Engineer: This antibody Fv covers a strand, a loop and neighboring helices on an AraC family transcriptional regulator from Burkholderiaceae.

Target: MNAIAMTVSIDLPGGAVSAEFCPDTGRLRILERDVLRVELFPPHSWFTVASVAGNSRWGTRPRESDLYLVLESFIMQRFGMAALGKALTLAH

Starting Fv: VH: EVQLVQSGAEVKKPGSSVKVSCKASGGSLLIFEYSWVRQAPGQGLEWMGGIFVDFGLTNYAQKFQGRVTITADESTSTAYMELSSLRSEDTAVYYCARVDITDDGGTDSWGQGTLVTVSS VL: NFMLTQPHSVSESPGKTVTISCTRSSGFDDGLFHYWYQQRPGSAPTTVIYRGGGRQSGVPDRFSGSIDSSSNSASLTISGLKTEDEADYYCQSSDEDTFGEVFGGGTKLTVL

Modelled complex:
């Protein structure tokens, strides 16, 4: 039985973008408007988390804040810094 | 089905640079990683590095750190590998490979290879 | 860092079964990140086994991968050998600290 996936979400003008991480499998997903955009498994999922959030060990369970950093990195890369800046402003 | 088509063979002089392209077409467009692997004549496969496109992250084999640059242009679905300060031992066939994972049954694709010959 | 050791060559008769080993010299091998590639003479490699046991689309089910954690090794097993299976076979694993990829030295399979 899989543990409950960890999920974080950021609202953009075009719809929500979310990151989902399953602790049991190490699966990382990014969804845009509930459509799967990225799906990674170990070691690639761990490499992504380690590179973005500074979590450098295989098998280390990410924190929710780590998943926000991963999602923000995706948003910046795909939609640009302006979109990320606006999303963070609205959240505050 | 993803197809990877690489740029043509090159003959280079020692000390120069080469940039090999790898264009993806067809199949799933959920593209995450391009890997670059080379094979010297009569030798085995050697991993050079890769790029995680959706995060702009690169990872290089230590042997090539400082000489290799891997980039991608998502608008054209093309990855590039540039190797500088070429030596005769860099003579090899250079392959790109792409992991196109949308489910647990992910799929790898390989380019046809690009021969780079380094000679004076 | 680690090395992947494969036999230089293996041979067997058509219709028989062959197993190609891949032993990791040190570190952790949980098998989920183990790949096998086939390379016929003059051709690019193709993926046969991905992530410890999944078969690439179009690969016959007589190809299978397995992991032996106690010996820190992986194996490619080919049953019902055919002459078209004659090729070089490479294993690959990932470094859990650098996330780099490591290839074995390759195994030449001859079908006699």
């Amino acid at each position: 039985m899989n543990a409950i996936a960890m999920t974080v979400s950021i609202d953009l003008p075009g719809g929500a973008v979310s990151a989902e991480f399953c602790p049991d499998t190490g699966r990382l997903r990014i969804l845009e408007r509930d459509v799967l955009r990225v799906e990674l498994f170990p070691p690639h999922s761990w490499f992504t988390v380690a590179s973005v959030a500074g979590n450098s060990r295989w098998g280390t369970r990410p924190r929710e804040s780590d998943l926000y950093l991963v999602l923000e990195s995706f948003i910046m890369q795909r939609f640009g810094m302006a979109a990320l800046g606006k999303a963070l402003t609205l959240a505050h | 089905e993803v197809q990877l088509v690489q740029s043509g063979a090159e003959v280079k002089k020692p000390g120069s640079s080469v940039k090999v392209s790898c264009k993806a077409s067809g199949g799933s467009l959920l593209i995450f990683e391009y890997s670059w692997v080379r094979q010297a004549p009569g030798q085995g496969l050697e991993w050079m590095g890769g790029i995680f496109v959706d995060f702009g992250l690169t990872n290089y084999a230590q042997k090539f750190q400082g000489r290799v640059t891997i980039t991608a242009d998502e608008s054209t679905s093309t990855a590039y590998m540039e190797l500088s300060s070429l030596r005769s031992e860099d003579t090899a066939v250079y392959y790109c490979a792409r992991v196109d994972i949308t489910d647990d049954g992910g799929t790898d694709s390989w380019g046809q290879g690009t021969l780079v010959t380094v000679s004076s | 860092n680690f090395m992947l050791t494969q036999p230089h060559s293996v041979s067997e008769s058509p219709g028989k079964t062959v197993t190609i080993s891949c032993t990791r010299s040190s570190g952790f091998d949980d098998g989920l990140f183990h790949y096998w590639y086939q390379q016929r003479p003059g051709s690019a490699p193709t993926t046969v086994i991905y992530r410890g046991g999944g078969r690439q689309s179009g690969v016959p089910d007589r190809f299978s991968g397995s992991i032996d954690s106690s010996s820190n090794s992986a194996s490619l097993t080919i049953s019902g050998l055919k002459t078209e299976d004659e090729a070089d076979y490479y294993c690959q694993s990932s470094d859990e600290d650098t996330f780099g990829e490591v290839f074995g030295g390759g195994t030449k399979l001859t079908v006699l």

Analyst: Every structure and outcome here is computed, with no experimental check. H: and L: mark the binder's heavy and light chains, each numbered sequentially; target residues have no prefix.

Engineer: The first step is H:I31->S + H:F52->I + L:E96->S. H:I31 has no steady contact, H:F52 touches H44 and F47, and L:E96 touches W58.

Analyst: Predicted affinity is much higher, making this the current lead. H:I52 adds L40, H:S31 grazes E39 and L40, and L:S96 keeps W58. H:F55 also reaches L40, so better hydrophobic packing may contribute, though no change is isolated.

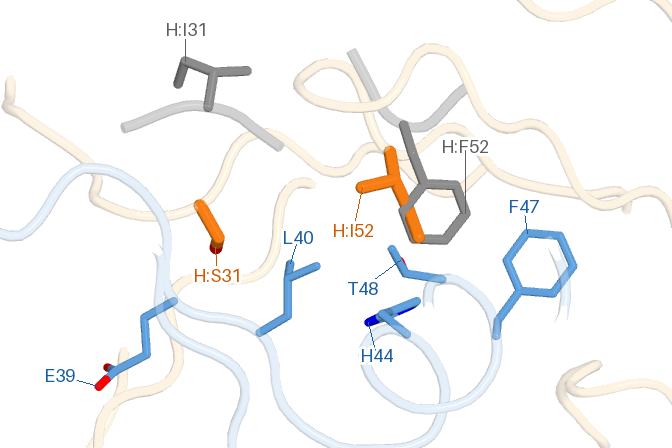
H:F52->I + H:I31->S near L40, H44 and F47, with old side chains gray, new ones orange and target residues blue. The close-ups each come from a single predicted structure, whose polar contacts are dashed; some don't hold up in repeat predictions, and the text doesn't count them.

Engineer: Building on that, H:D54->V + L:F33->H + L:F99->S? H:D54 touches V38 and F74; L:F33, P42 and W58; L:F99, W46, F47, A50 and W58.

Analyst: The predicted effect is strongly negative. H:V54 keeps its partners, L:H33 hydrogen-bonds to the P42 backbone but loses W58, and L:S99 disengages. Uncompensated loss of aromatic packing may explain it.

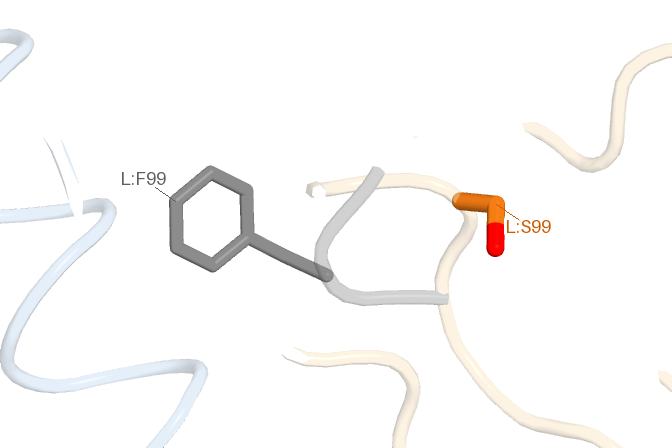
L:F99->S, with the old binder overlaid on the new pose.

Engineer: H:I52->Y + H:T58->V + L:S94->F + L:S96->Y? H:I52 touches L40, H44 and F47, and H:T58 grazes F47. Both serines meet W58, and L:S94 also P43.

Analyst: That is expected to hurt. All three aromatics reach F47, but H:N59 loses it and H:E33 stops packing against H44, suggesting crowding.

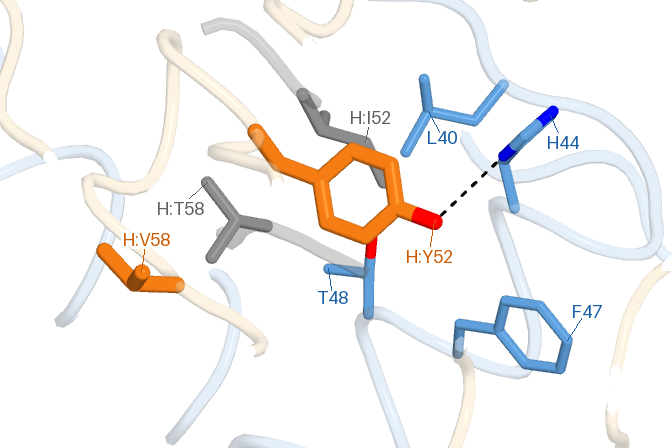
H:I52->Y + H:T58->V near L40, H44 and F47.

Engineer: H:L30->I + H:E33->Q + L:S96->I + L:F99->M? H:L30 grazes L36 through V38, H:E33 hydrogen-bonds to H44, and both light-chain residues touch W58.

Analyst: Predicted affinity is lower. H:I30 meets L36 and H:Q33 keeps the hydrogen bond, but L:M99 misses W46 and A50. Reduced packing or the lost charge beside H44 could matter.

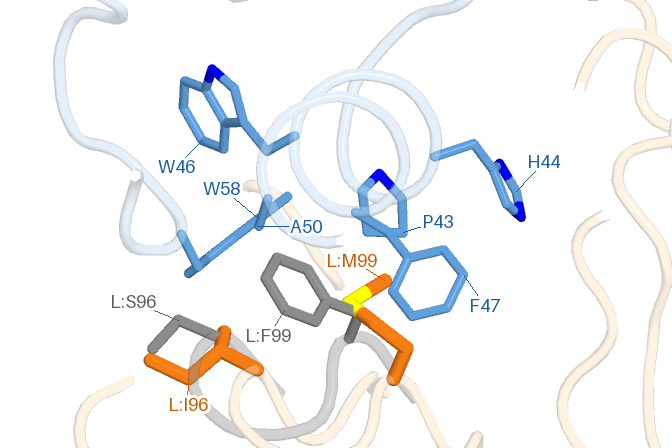
L:F99->M + L:S96->I near W46, F47 and W58.

Engineer: H:V53->F + H:G56->E + L:R51->A + L:S94->E? The heavy-chain pair grazes Q77, L:R51 touches F41, and L:S94 touches P43 and W58.

Analyst: This is predicted to diminish binding sharply. H:E56 meets Q77, but L:A51 loses F41 and L:E94 loses W58. A carboxylate probably suits that nonpolar patch poorly.

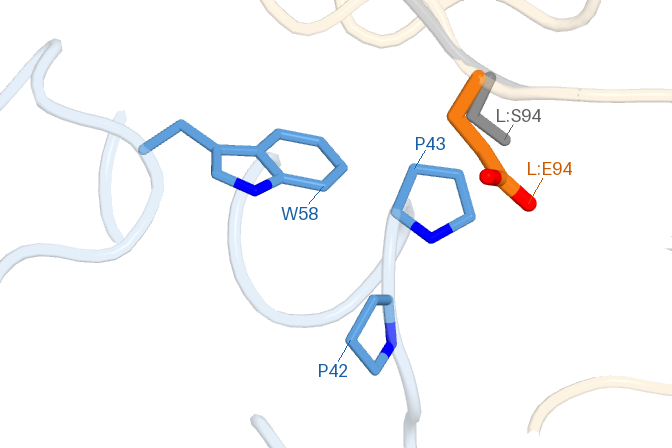
L:S94->E near P42, P43 and W58.

Engineer: H:F55->S + H:L57->H + L:F33->L + L:R51->W? H:F55 nestles among I30, L40, T48, V70 and F74; H:L57 touches T48 and S51; the light-chain pair covers F41, P42 and W58.

Analyst: It is predicted to be very harmful. The binder's placement is too uncertain to assign contacts. Serine plausibly leaves the phenylalanine's hydrophobic pocket empty.

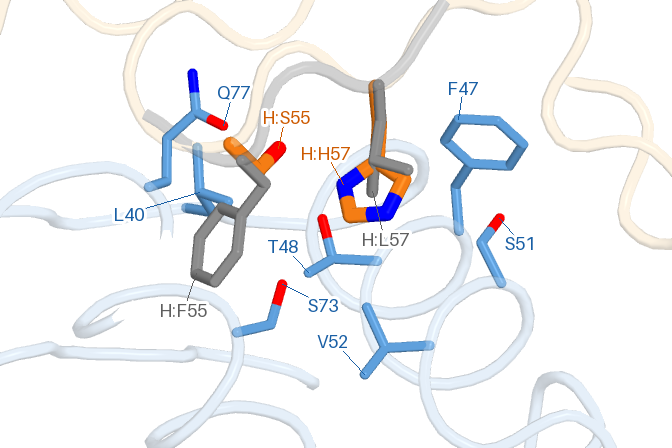
H:F55->S + H:L57->H, overlaid on the earlier pose near L40, T48 and S51.

Engineer: H:D103->K + L:F33->Y + L:S94->D + L:F99->G? H:D103 has no steady partner; the others all touch W58.

Analyst: Predicted affinity is far lower. H:K103 reaches F41, but all three light-chain positions lose W58, and L:G99 only brushes F47. Uncovering the tryptophan probably costs.

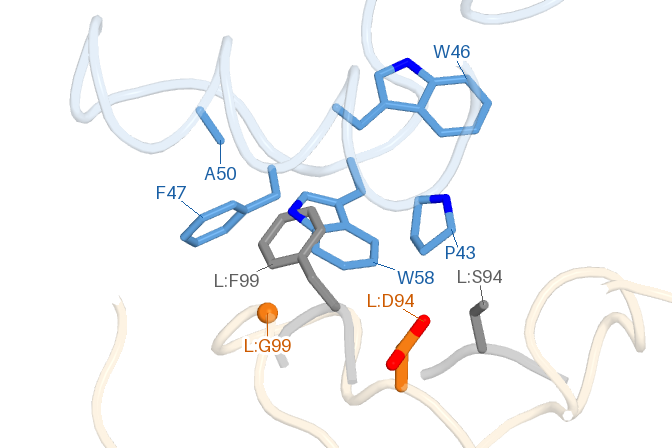
L:F99->G + L:S94->D near P43, F47 and W58.

Engineer: H:T58->M + L:D95->W + L:E101->T? Respectively, these skim F47, W58, and P43 with H44.

Analyst: That is expected to hurt badly. L:W95 settles against W58, but L:T101 disengages, L:F99 loses W46 and H:D54 loses F74. The added bulk may shift the binder.

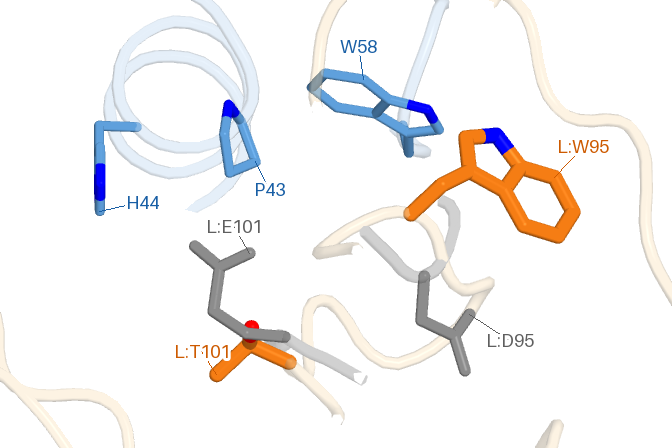
L:D95->W + L:E101->T near P43, H44 and W58.

Engineer: H:L30->T + H:I52->Q + L:S94->V + L:E101->L? H:I52 touches L40, H44 and F47, and L:S94 touches P43 and W58; the others make only glancing contact.

Analyst: It is predicted to be harmless but no gain, so the current lead stays. H:Q52 keeps only L40, while L:V94 keeps both partners. New L:F33 contacts with P43 and W46 may offset the losses.

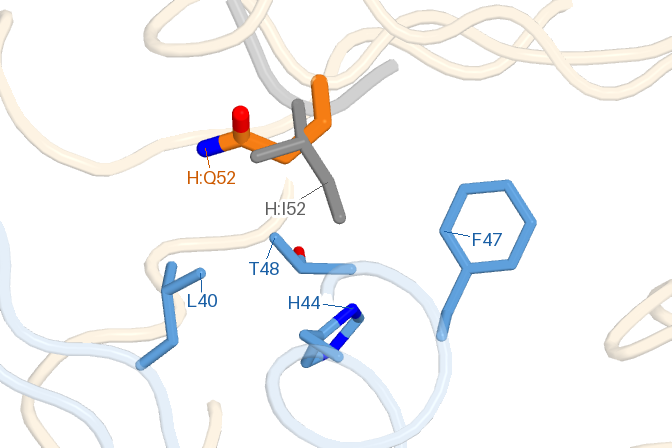
H:I52->Q near L40, H44 and F47.

Engineer: H:S31->Y + H:E33->H + H:T102->I + L:F99->V? H:S31 and H:T102 graze E39, H:E33 hydrogen-bonds to H44, and L:F99 covers the F47 patch.

Analyst: The predicted effect is large and negative. H:H33 loses the hydrogen bond, L:V99 retains only F47 and W58, and H:F55 leaves L40. Losing that polar anchor may contribute.

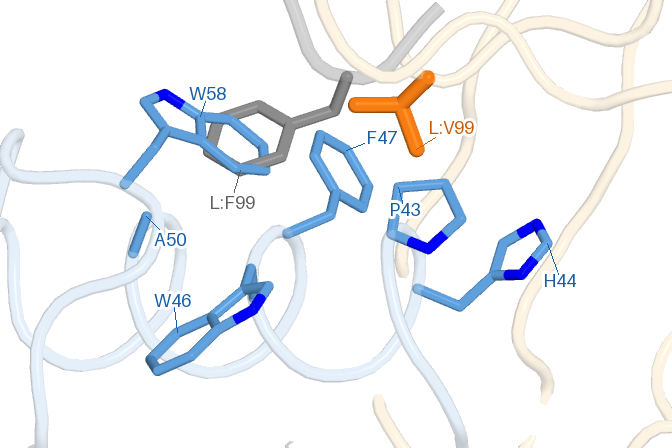
L:F99->V near W46, F47 and W58.

Engineer: H:F32->W + H:N59->V + L:S94->W + L:S96->F? H:F32 lacks steady contact, H:N59 touches F47, and the serines touch W58.

Analyst: This is predicted to diminish binding. Both light-chain rings reach F47, while H:V59 loses it and H:I52 loses L40. Large rings here seem to displace existing packing.

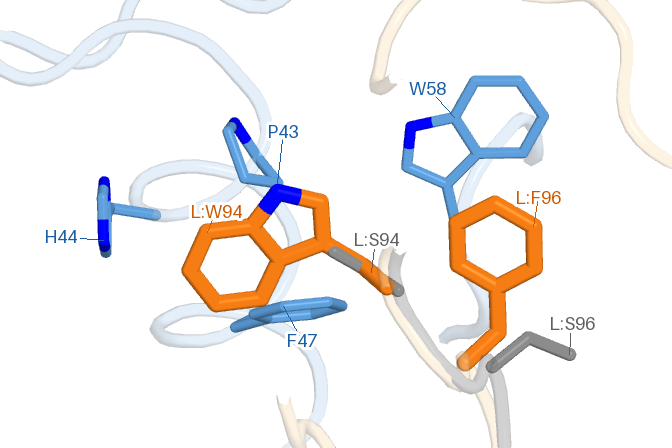
L:S94->W + L:S96->F near F47 and W58, with the old binder overlaid on the new pose.

Engineer: H:L30->E + H:T58->I + H:D103->W + L:S94->Y? The heavy-chain residues touch little or nothing; L:S94 meets P43 and W58.

Analyst: Predicted affinity is much lower. H:E30 forms a salt bridge with R78 and L:Y94 keeps both partners, but other residues lose L40, F41 and F74, which perhaps outweighs the new ion pair.

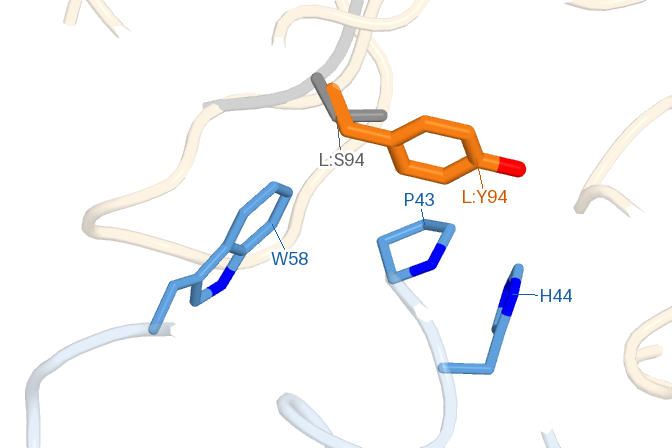
L:S94->Y near P43 and W58, with the old binder overlaid on the new pose.

Engineer: H:F55->L + L:S94->D + L:F99->S? H:F55 fills the pocket by V70, and the others share W58.

Analyst: That is expected to hurt greatly. H:L55 retains only T48 and F74, L:D94 keeps its partners, and L:S99 hydrogen-bonds to N55 but leaves F47. Leucine probably underfills the pocket, and the aspartate may add a desolvation cost.

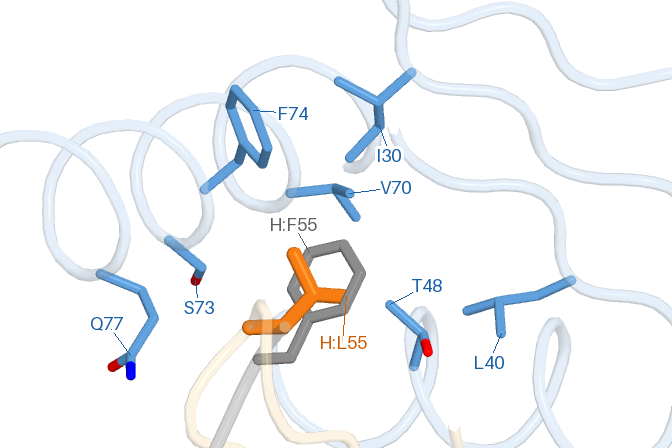
H:F55->L near I30, L40, V70 and F74.

Engineer: H:I101->M + H:D103->E + L:D30->I + L:F99->S? H:I101 grazes E39, neither aspartate has steady contact, and L:F99 touches W46, F47, A50 and W58.

Analyst: This is predicted to boost binding and becomes the current lead. H:M101 lies against L40 and H44 and makes a backbone-to-backbone hydrogen bond with F41. H:E103 forms a salt bridge with R27, touches F41 and hydrogen-bonds through its backbone to E39, despite their like charges. L:I30 has no steady partner and L:S99 keeps only F47. The longer CDR-H3 side chains plausibly more than repay the lost ring.

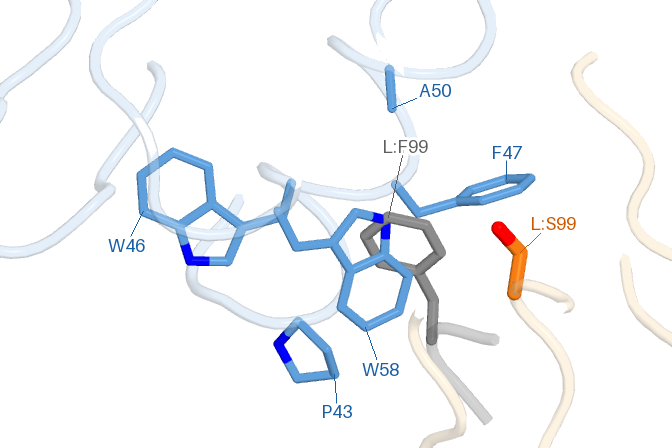
L:F99->S near W46, F47 and W58.

Engineer: From there, H:M101->Q + H:G105->E + L:F33->H + L:S94->D? H:M101 holds L40, F41 and H44, H:G105 is free, and the light-chain pair covers P42, P43 and W58.

Analyst: The predicted effect is strongly negative. H:Q101 touches only F41, without the backbone bond; L:H33 loses P43 and L:D94 loses W58. Polar replacements probably suit these nonpolar surfaces poorly.

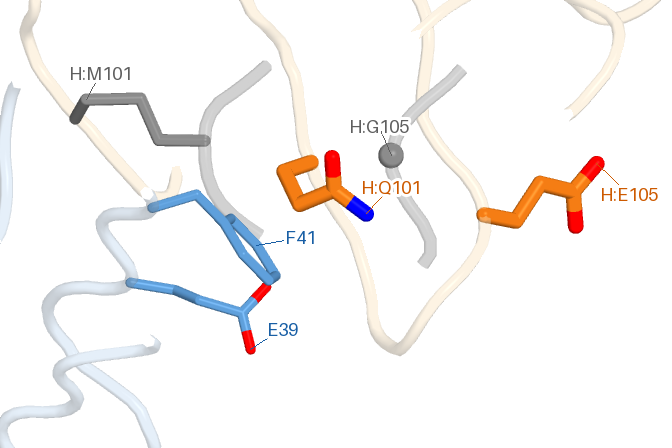
H:M101->Q + H:G105->E near E39 and F41, with the old binder overlaid on the new pose.

Engineer: H:N59->Y + L:F33->M + L:R51->K? H:N59 touches F47, L:F33 touches P42 and P43, and L:R51 meets F41 and hydrogen-bonds to the P42 backbone.

Analyst: It is predicted to be very harmful. H:Y59 adds H44 and L:M33 adds W58, but L:K51 lacks the hydrogen bond and H:M101 loses L40. Lysine may not reproduce arginine's bonding geometry.

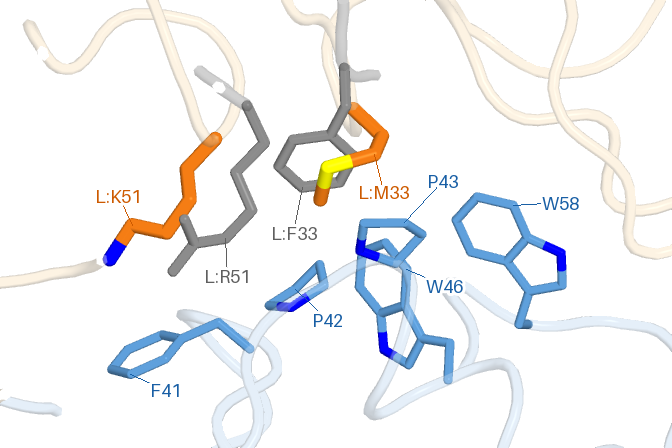
L:F33->M + L:R51->K near F41, P42 and P43.

Engineer: H:G56->S + H:T102->V + L:S94->R + L:S96->D? H:G56 skims Q77, H:T102 touches E39, and the serines touch W58.

Analyst: Predicted affinity is far lower. H:S56, L:R94 and L:D96 hydrogen-bond to Q77, H44 and W58 respectively, but packing against R37, E39, P43 and W58 diminishes. The new bonds apparently cannot compensate.

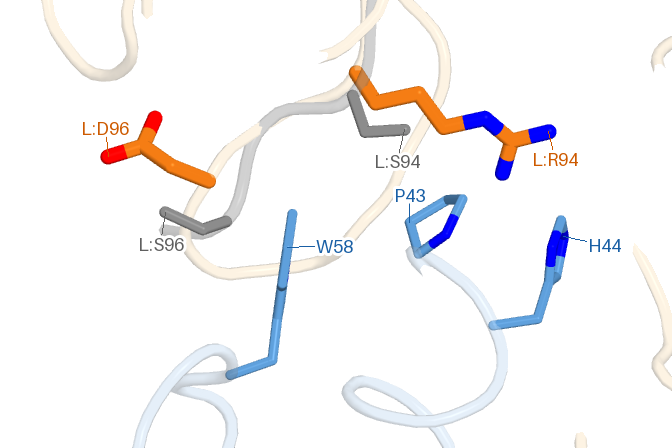
L:S94->R + L:S96->D near P43, H44 and W58.

Engineer: Which design comes out best?

Analyst: The current lead, with much higher predicted affinity than the start and a confidently modelled interface. It carries H:I31->S + H:F52->I + L:E96->S and H:I101->M + H:D103->E + L:D30->I + L:F99->S.

Final Fv: VH: EVQLVQSGAEVKKPGSSVKVSCKASGGSLLSFEYSWVRQAPGQGLEWMGGIIVDFGLTNYAQKFQGRVTITADESTSTAYMELSSLRSEDTAVYYCARVDMTEDGGTDSWGQGTLVTVSS VL: NFMLTQPHSVSESPGKTVTISCTRSSGFDIGLFHYWYQQRPGSAPTTVIYRGGGRQSGVPDRFSGSIDSSSNSASLTISGLKTEDEADYYCQSSDSDTSGEVFGGGTKLTVL

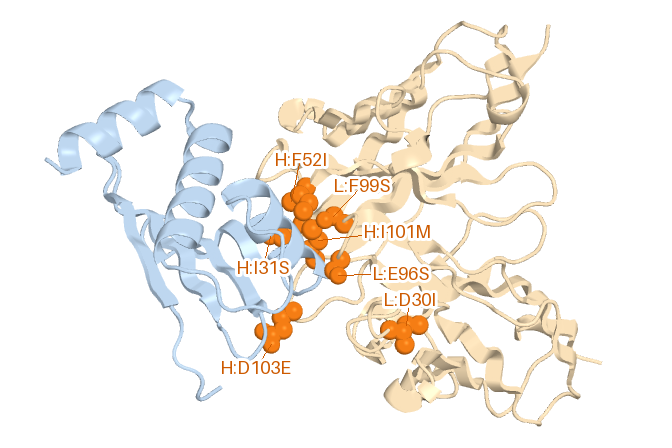
The final complex, target pale blue and binder pale orange, with changed side chains as orange spheres.

Engineer: What does this target want from a binder?

Analyst: Changes come in groups, so individual roles are inferred. The predictions favor phenylalanine at H:55 for the pocket by V70 and F74, a moderately sized residue at H:52, methionine at H:101 against L40 and H44, and glutamate at H:103 reaching R27. They also favor L:F33 and L:R51 along F41 through P43, and small neutral residues at L:94 and L:96 beside W58. The ring at L:99 appears dispensable when CDR-H3 engages. They disfavor shrinking H:F55, putting charge or bulk at L:94, and giving up packing around L40 and W58 for scattered polar bonds.